Engineer: The starting design is a 94-residue minibinder against an anti-sigma factor antagonist from Pseudomonadota.

Target: MNLPTREQAGVLIVSVSGRIDHNASEEFTKALEPLLDRCAKGCPALLLDFSGVDYISSAGLRVLMLASRRSKVQQGVFAIAALQPMVQEVFAISRFNLIVPCYISVDAACRVIGA

Starting binder: GLSKEERKEQLEEFADEILFRIDLLEYGITDDKVYRFIFKALEIVKEAVESVREDVEEALKLKGEKDIEKKFEKAKELLRKILKKLREEAAEIQ

Structure prediction before any mutation:
């Protein structure tokens, strides 16, 4: 799984795309690991741009929950932006939106969590 | 219908669903919406997986439980039992 990155306003932005189903979740975990290694106190916030994600399973949500937990232990900032409507509904139904900050857009997120 | 590979994948997806709901409870989200989310998944699993049907039916009885702490502890216990059985059945598919 390829996770292109860029920086904006002191935020490390990671582009995620496609379907995050059971079969993709292990690859998603592995691709996120080096980025999470740097999500700590005094480091840039890590923002996942979900604009390209059209499906997420419970396995995918678990990857995000574990990432959120790890970022909190490390005193880093972890957030998600630009959920597509169907994925946003999954987040709302599962109550996952109470666990991880979600922003309507990358720009909106950067205004809040940027340097 | 399902092939062996499709059935194994179905069981693994059900296990993912159950595991995520256990994690939500462990995180401390125990409002009525989380329980509705849990019960919806259990209804689907009950219809598809005979080996866990009795455990699912016991878990669904928690809809009427008003003691928040008792509901939380029993839900976690039953979900973990269901998870174990789902994984065991998936692992036995050749």
């Amino acid at each position: 799984m390829n996770l292109p990155t860029r920086e904006q306003a002191g935020v490390l932005i990671v582009s995620v795309s496609g379907r995050i189903d059971h079969n993709a979740s292990e690859e998603f975990t592995k691709a996120l690991e080096p980025l999470l290694d740097r999500c700590a106190k005094g480091c840039p916030a890590l923002l996942l741009d979900f604009s390209g994600v059209d499906y997420i399973s419970s396995a995918g949500l678990r990857v995000l929950m574990l990432a959120s937990r790890r970022s909190k232990v490390q005193q880093g900032v972890f957030a998600i932006a630009a959920l597509q409507p169907m994925v946003q509904e999954v987040f709302a139904i599962s109550r996952f939106n109470l666990i991880v900050p979600c922003y309507i857009s990358v720009d909106a997120a950067c205004r809040v969590i940027g340097a | 219908g399902l092939s062996k590979e499709e059935r194994k994948e179905q069981l693994e997806e059900f296990a993912d669903e159950i595991l995520f709901r256990i994690d939500l409870l462990e995180y401390g989200i125990t409002d009525d919406k989380v329980y509705r989310f849990i019960f919806k998944a259990l209804e689907i699993v009950k219809e598809a997986v005979e080996s866990v049907r009795e455990d699912v039916e016991e878990a669904l009885k928690l809809k009427g439980e008003k003691d928040i702490e008792k509901k939380f502890e029993k839900a976690k216990e039953l979900l973990r039992k269901i998870l174990k059985k789902l994984r065991e059945e998936a692992a036995e598919i050749q």

How does it sit?

Analyst: Every structure and outcome here is computed, not measured. The binder's first helix runs from target His22 and Asn23 across Arg62 and Met65, setting binder Phe20 among target Leu61, Met65 and Phe96. The following loop and second helix meet target Ile93, Ser94, Arg95 and Ile99.

Engineer: What does the binder swap Ala48Asn do? The alanine, in helix 2, has no lasting target contact.

Analyst: Predicted binding is improved, making this the baseline, the best design so far. The asparagine makes no lasting contact either, so the interface doesn't explain the gain.

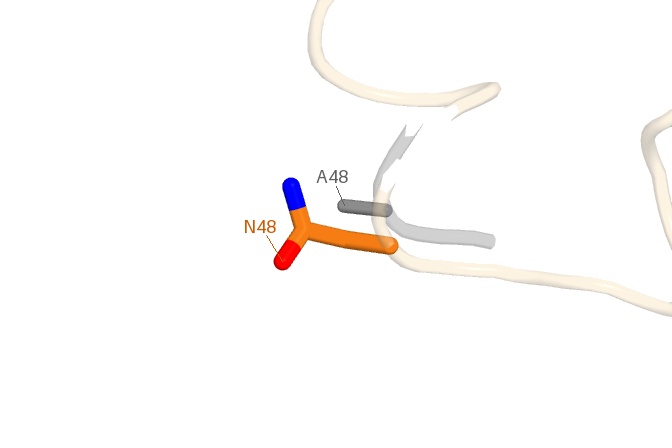
Ala48Asn, with the old side chain gray and the new orange; target residues, blue in close-ups, are too distant to appear. Throughout, dashed lines are the polar contacts of just the one model drawn; the description keeps to bonds found in a majority of the models.

Engineer: And Asp23Gly/Glu69Lys? Binder Asp23, in helix 1, salt-bridges target Arg62 and rests against Met65. Binder Glu69, in helix 4, is off the interface.

Analyst: The modelled interaction gets stronger, and both swaps join the baseline. Gly23 only grazes target Met65, Lys69 stays off the interface, and binder Ile29 loses touch with target Arg95. Extra room may be worth more than the salt bridge, though the two swaps share the result.

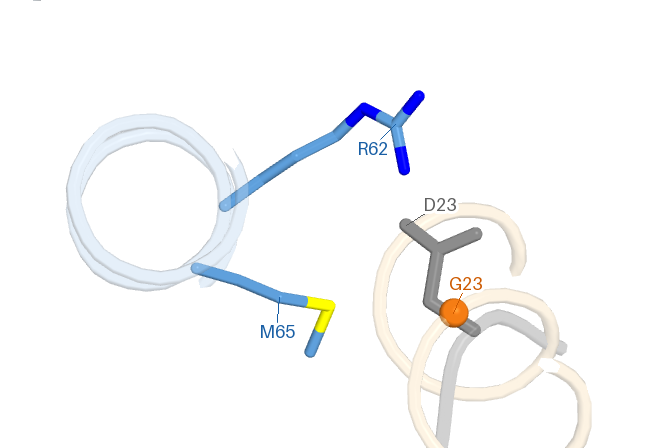
Asp23Gly beside target Arg62 and Met65.

Engineer: What about Leu24Val/Tyr27Glu in helix 1? Leu24 touches target Met65, and Tyr27 lies against target Arg69 and Ile99.

Analyst: Predicted binding is greatly reduced, with no reliable placement on the target. Shortening the leucine and trading a ring for a charge probably removes important nonpolar contact.

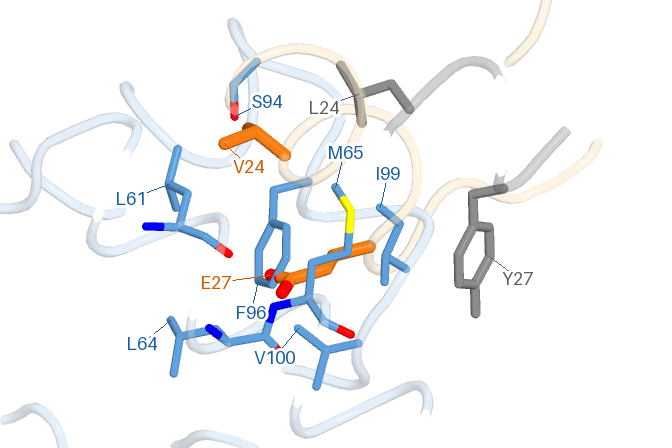
Leu24Val/Tyr27Glu overlaid on the earlier pose, near target Leu61, Met65, Phe96 and Ile99.

Engineer: Tyr27Arg/Phe37Leu changes that same tyrosine, plus a helix 2 ring touching target Ile93 and Ser94. How does it fare?

Analyst: It is far less likely to bind, by the model, and its position becomes uncertain. Either aromatic ring, or both, may be needed.

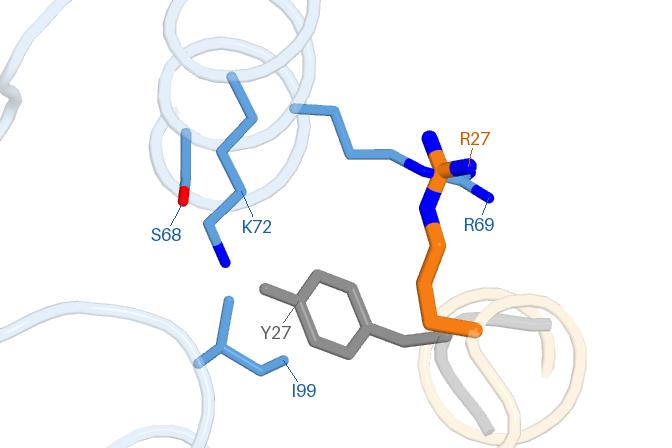
Tyr27Arg overlaid on the earlier pose, near target Ser68, Arg69, Lys72 and Ile99.

Engineer: And Asp16His/Asp31Lys? Asp16, in helix 1, hydrogen-bonds to target His22 and touches Ala59. Asp31, in the loop, salt-bridges target Arg95.

Analyst: This is expected to hurt badly, and no convincing complex emerges. Lysine could repel target Arg95, while histidine may spoil the hydrogen bond.

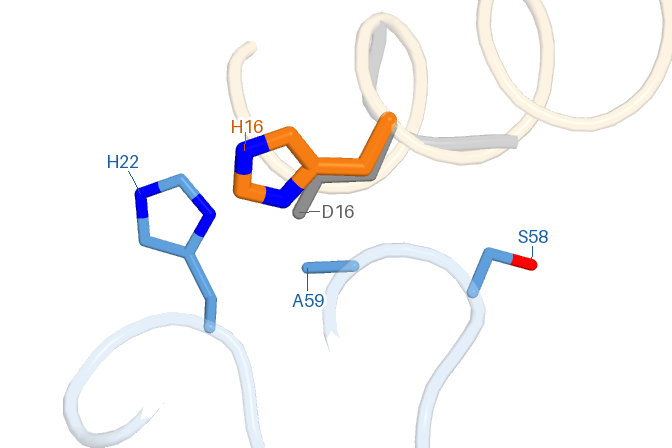
Asp16His overlaid on the earlier pose, near target His22, Ser58 and Ala59.

Engineer: What about Gly23Arg alone, where the glycine just brushes target Met65?

Analyst: The modelled interaction gets much weaker, leaving no dependable pose. A long, positive side chain probably crowds this spot and repels target Arg62.

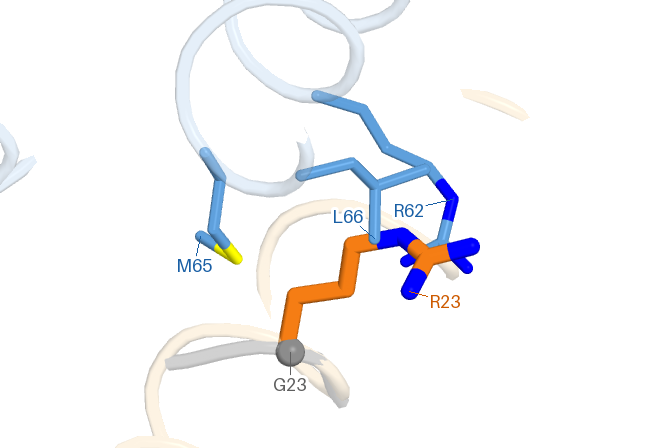
Gly23Arg overlaid on the earlier pose, near target Arg62, Met65 and Leu66.

Engineer: Leu19Glu/Gly23Asp replaces that glycine and a helix 1 leucine resting on target Arg62. What happens?

Analyst: Predicted binding is reduced. Glu19 still touches target Arg62, and Asp23 regains its salt bridge there and its contact with Met65. Those contacts don't explain the loss, though two nearby acids may repel each other.

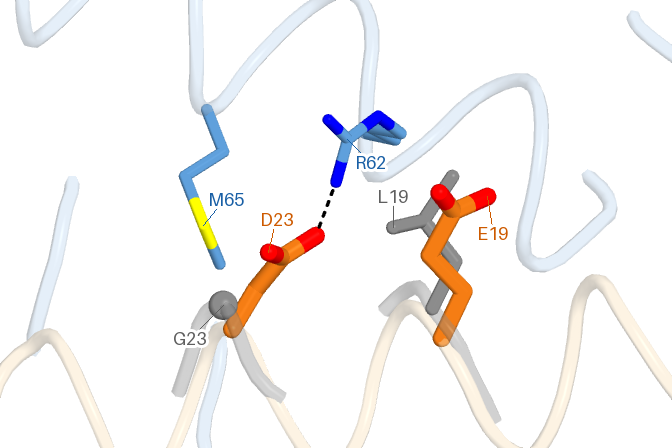
Leu19Glu/Gly23Asp beside target Arg62 and Met65.

Engineer: And Ile29Ser? This loop isoleucine lies against target Leu98 and Ile99.

Analyst: Predicted binding is sharply reduced, and the binder cannot be placed with confidence. Serine is probably too small and polar to cover that hydrophobic patch.

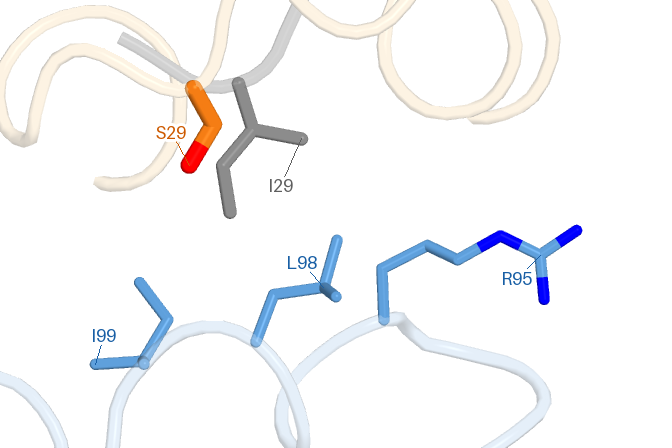
Ile29Ser beside target Arg95, Leu98 and Ile99.

Engineer: How about Glu9Gln/Glu17Asp in helix 1? In the baseline, Glu9 has no steady partner, and Glu17 hydrogen-bonds to target Ser58.

Analyst: The pair is expected to help and enters the baseline. Gln9 grazes target Asn23, Asp17 keeps the bond to target Ser58, and binder Glu12 gains one to target His22. The shorter acid may seat the helix better, but neither swap is tested alone.

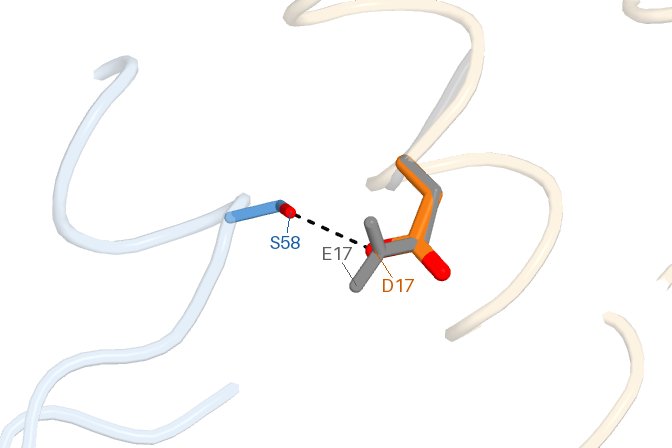
Glu17Asp beside target Ser58.

Engineer: What of Leu19Glu/Phe37Tyr? The leucine touches target Arg62, and the phenylalanine touches target Ile93 and Ser94.

Analyst: Predicted binding is essentially unchanged, so the baseline stays. Glu19 adds a salt bridge to target Arg62, and Tyr37 keeps the ring's contacts. The new charge pairing may merely offset the cost of shielding an acid from water.

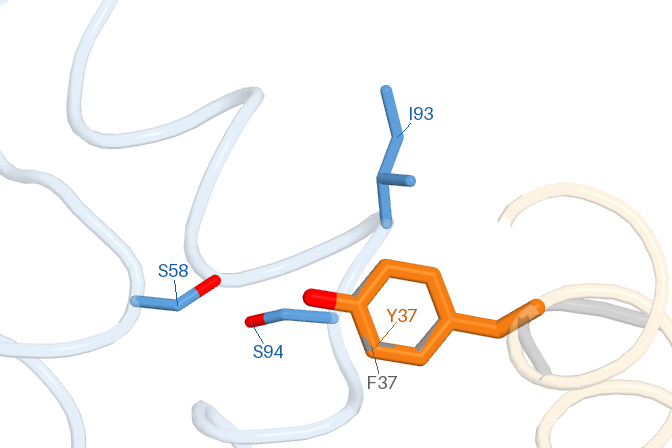
Phe37Tyr beside target Ser58, Ile93 and Ser94.

Engineer: And Ser3Thr, in a loop near the binder's N-terminus with no steady target contact?

Analyst: The modelled interaction is about the same, and the swap isn't kept. Binder Glu12 now also rests against target His22, but Thr3 remains off the interface, which may be why it matters little.

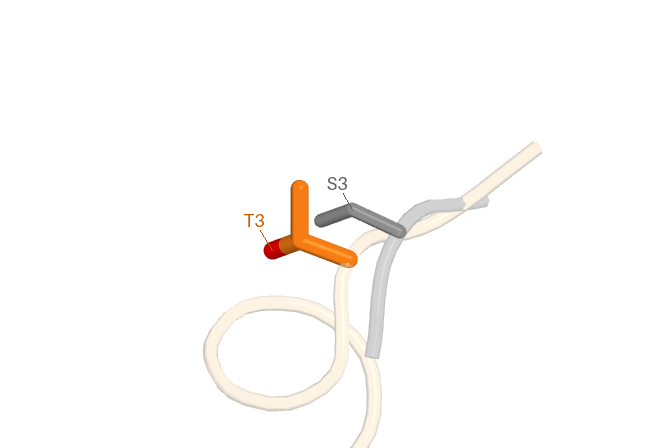
Ser3Thr, with no target residue close enough to draw.

Engineer: Leu19Glu/Leu79Gln pairs the leucine on target Arg62 with one off the interface in helix 4. How does that trial go?

Analyst: Predicted binding holds about level, and the baseline stands. Glu19 again salt-bridges target Arg62, while Gln79 finds no partner. Binder Tyr27 gains contact with target Met65 and a hydrogen bond to Ser68, so extra contacts need not mean a better prediction.

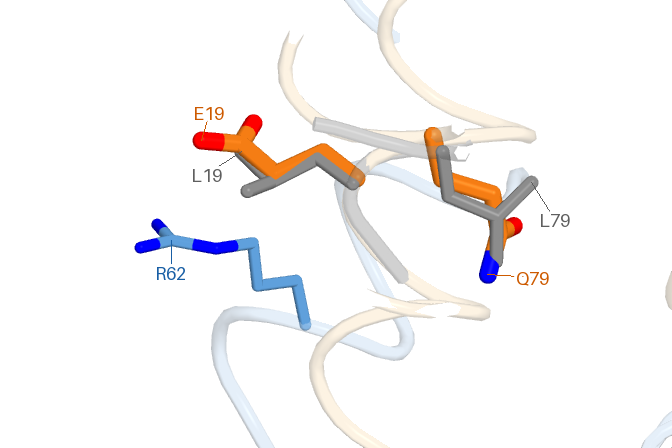
Leu19Glu/Leu79Gln, with target Arg62.

Engineer: What about Glu12Leu/Ile29Trp? Glu12, in helix 1, hydrogen-bonds to target His22, and Ile29 covers target Leu98 and Ile99.

Analyst: By the model, this is much less likely to bind. Both new residues touch the same partners, but leucine cannot make the hydrogen bond. That loss, or an awkward fit of the bulky tryptophan, could be responsible.

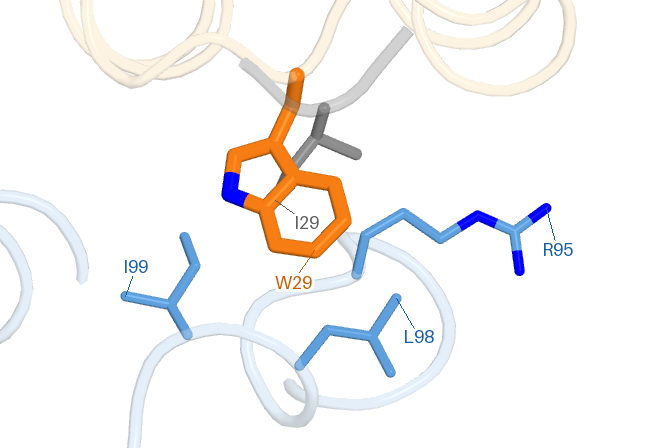
Ile29Trp beside target Arg95, Leu98 and Ile99.

Engineer: And Gly23Met/Asp31Trp? The glycine skims target Met65, and the aspartate pairs with target Arg95.

Analyst: The modelled interaction gets far weaker, with no trustworthy arrangement of the chains. Tryptophan cannot form the salt bridge, and methionine may crowd binder position 23.

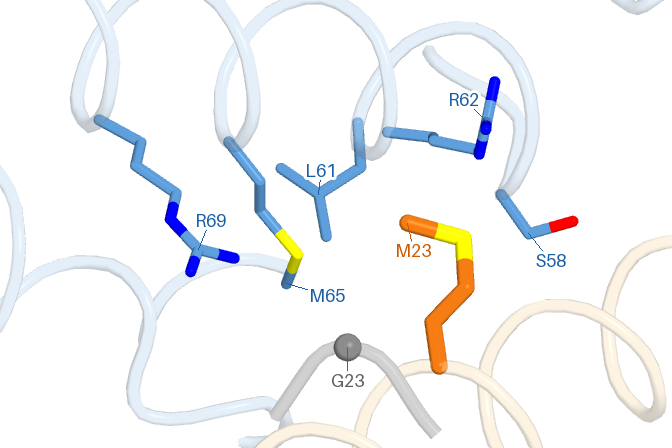
Gly23Met near target Leu61, Arg62 and Met65.

Engineer: What does Val34Gln do? This helix 2 valine leans on target Arg95.

Analyst: It is expected to hurt greatly. Gln34 keeps that contact and even hydrogen-bonds to the backbone of target Ser94. A compact nonpolar group probably fits against the arginine better than a longer, polar amide.

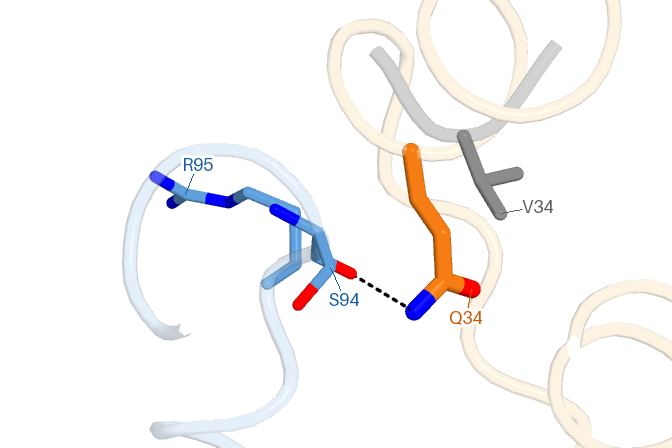
Val34Gln beside target Ser94 and Arg95.

Engineer: Asp16Gln/Val34Ala changes that valine and the aspartate touching target His22 and Ala59. What follows?

Analyst: Predicted binding is heavily reduced. Gln16 still touches target Ala59 but loses the bond to His22, and Ala34 scarcely reaches target Arg95. Either loss could account for it.

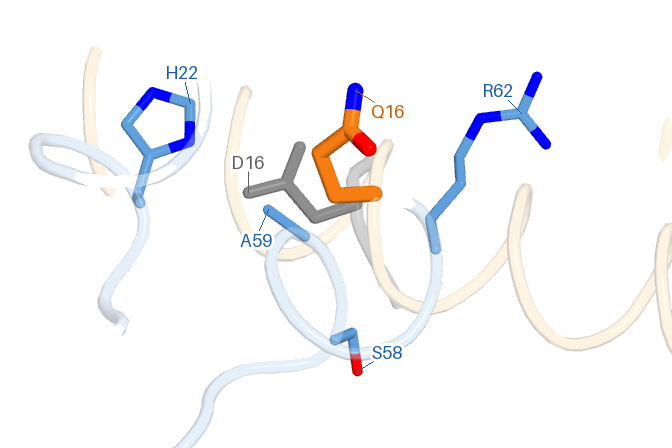
Asp16Gln near target His22, Ser58, Ala59 and Arg62.

Engineer: And Glu12Tyr/Phe20Met? Glu12 bonds to target His22, while Phe20 nestles among target Leu61, Arg62, Met65, Ser94 and Phe96.

Analyst: The model makes this far less likely to bind. Tyr12 only brushes target His22. Met20 touches target Ser58, Leu61 and Met65 but misses Arg62, Ser94 and Phe96. Methionine probably fills the pocket less well, though the lost hydrogen bond may also count.

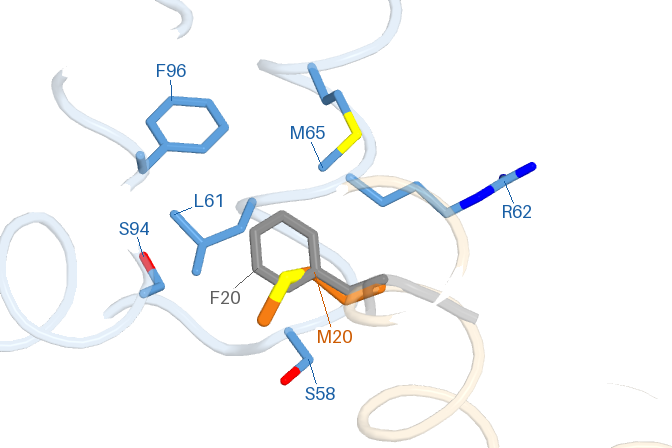
Phe20Met among target Ser58, Leu61, Arg62, Met65, Ser94 and Phe96.

Engineer: Which design is best overall?

Analyst: The baseline carrying Glu9Gln/Glu17Asp/Asp23Gly/Ala48Asn/Glu69Lys. Its predicted binding is greatly improved over the start, and its interface is modelled with confidence.

Final binder: GLSKEERKQQLEEFADDILFRIGLLEYGITDDKVYRFIFKALEIVKENVESVREDVEEALKLKGEKDIKKKFEKAKELLRKILKKLREEAAEIQ

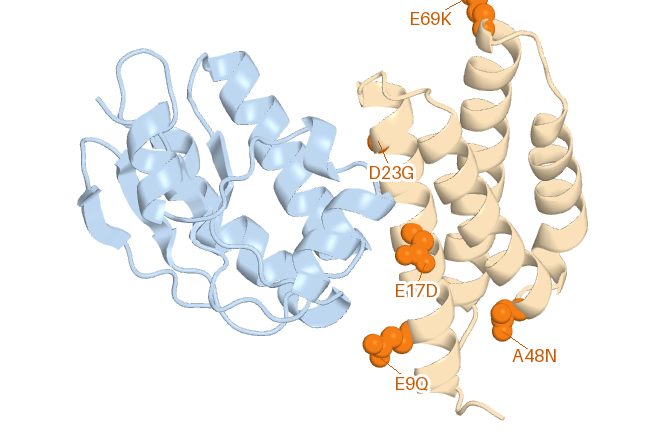
The final complex, with the target pale blue, the binder pale orange and side chains that differ from the start as orange spheres.

Engineer: So what does this target want from a binder?

Analyst: The predictions favor a nonpolar center, with binder Phe20 in the pocket by target Leu61 and Phe96, Leu24 on target Met65, and aromatic rings at binder positions 27 and 37. Single swaps most directly support branched hydrophobic residues at binder 29, against target Leu98 and Ile99, and at binder 34, against target Arg95.

Around that center they favor acids: binder Glu12 and Asp16 for target His22, Asp17 for target Ser58, and Asp31 for target Arg95, although this evidence comes from paired swaps. Binder position 23 does best as glycine, while 19 appears to accept leucine or glutamate.

They disfavor bulky or positive residues at binder 23, polar replacements at 29 and 34, and giving up nonpolar fit just to add a hydrogen bond.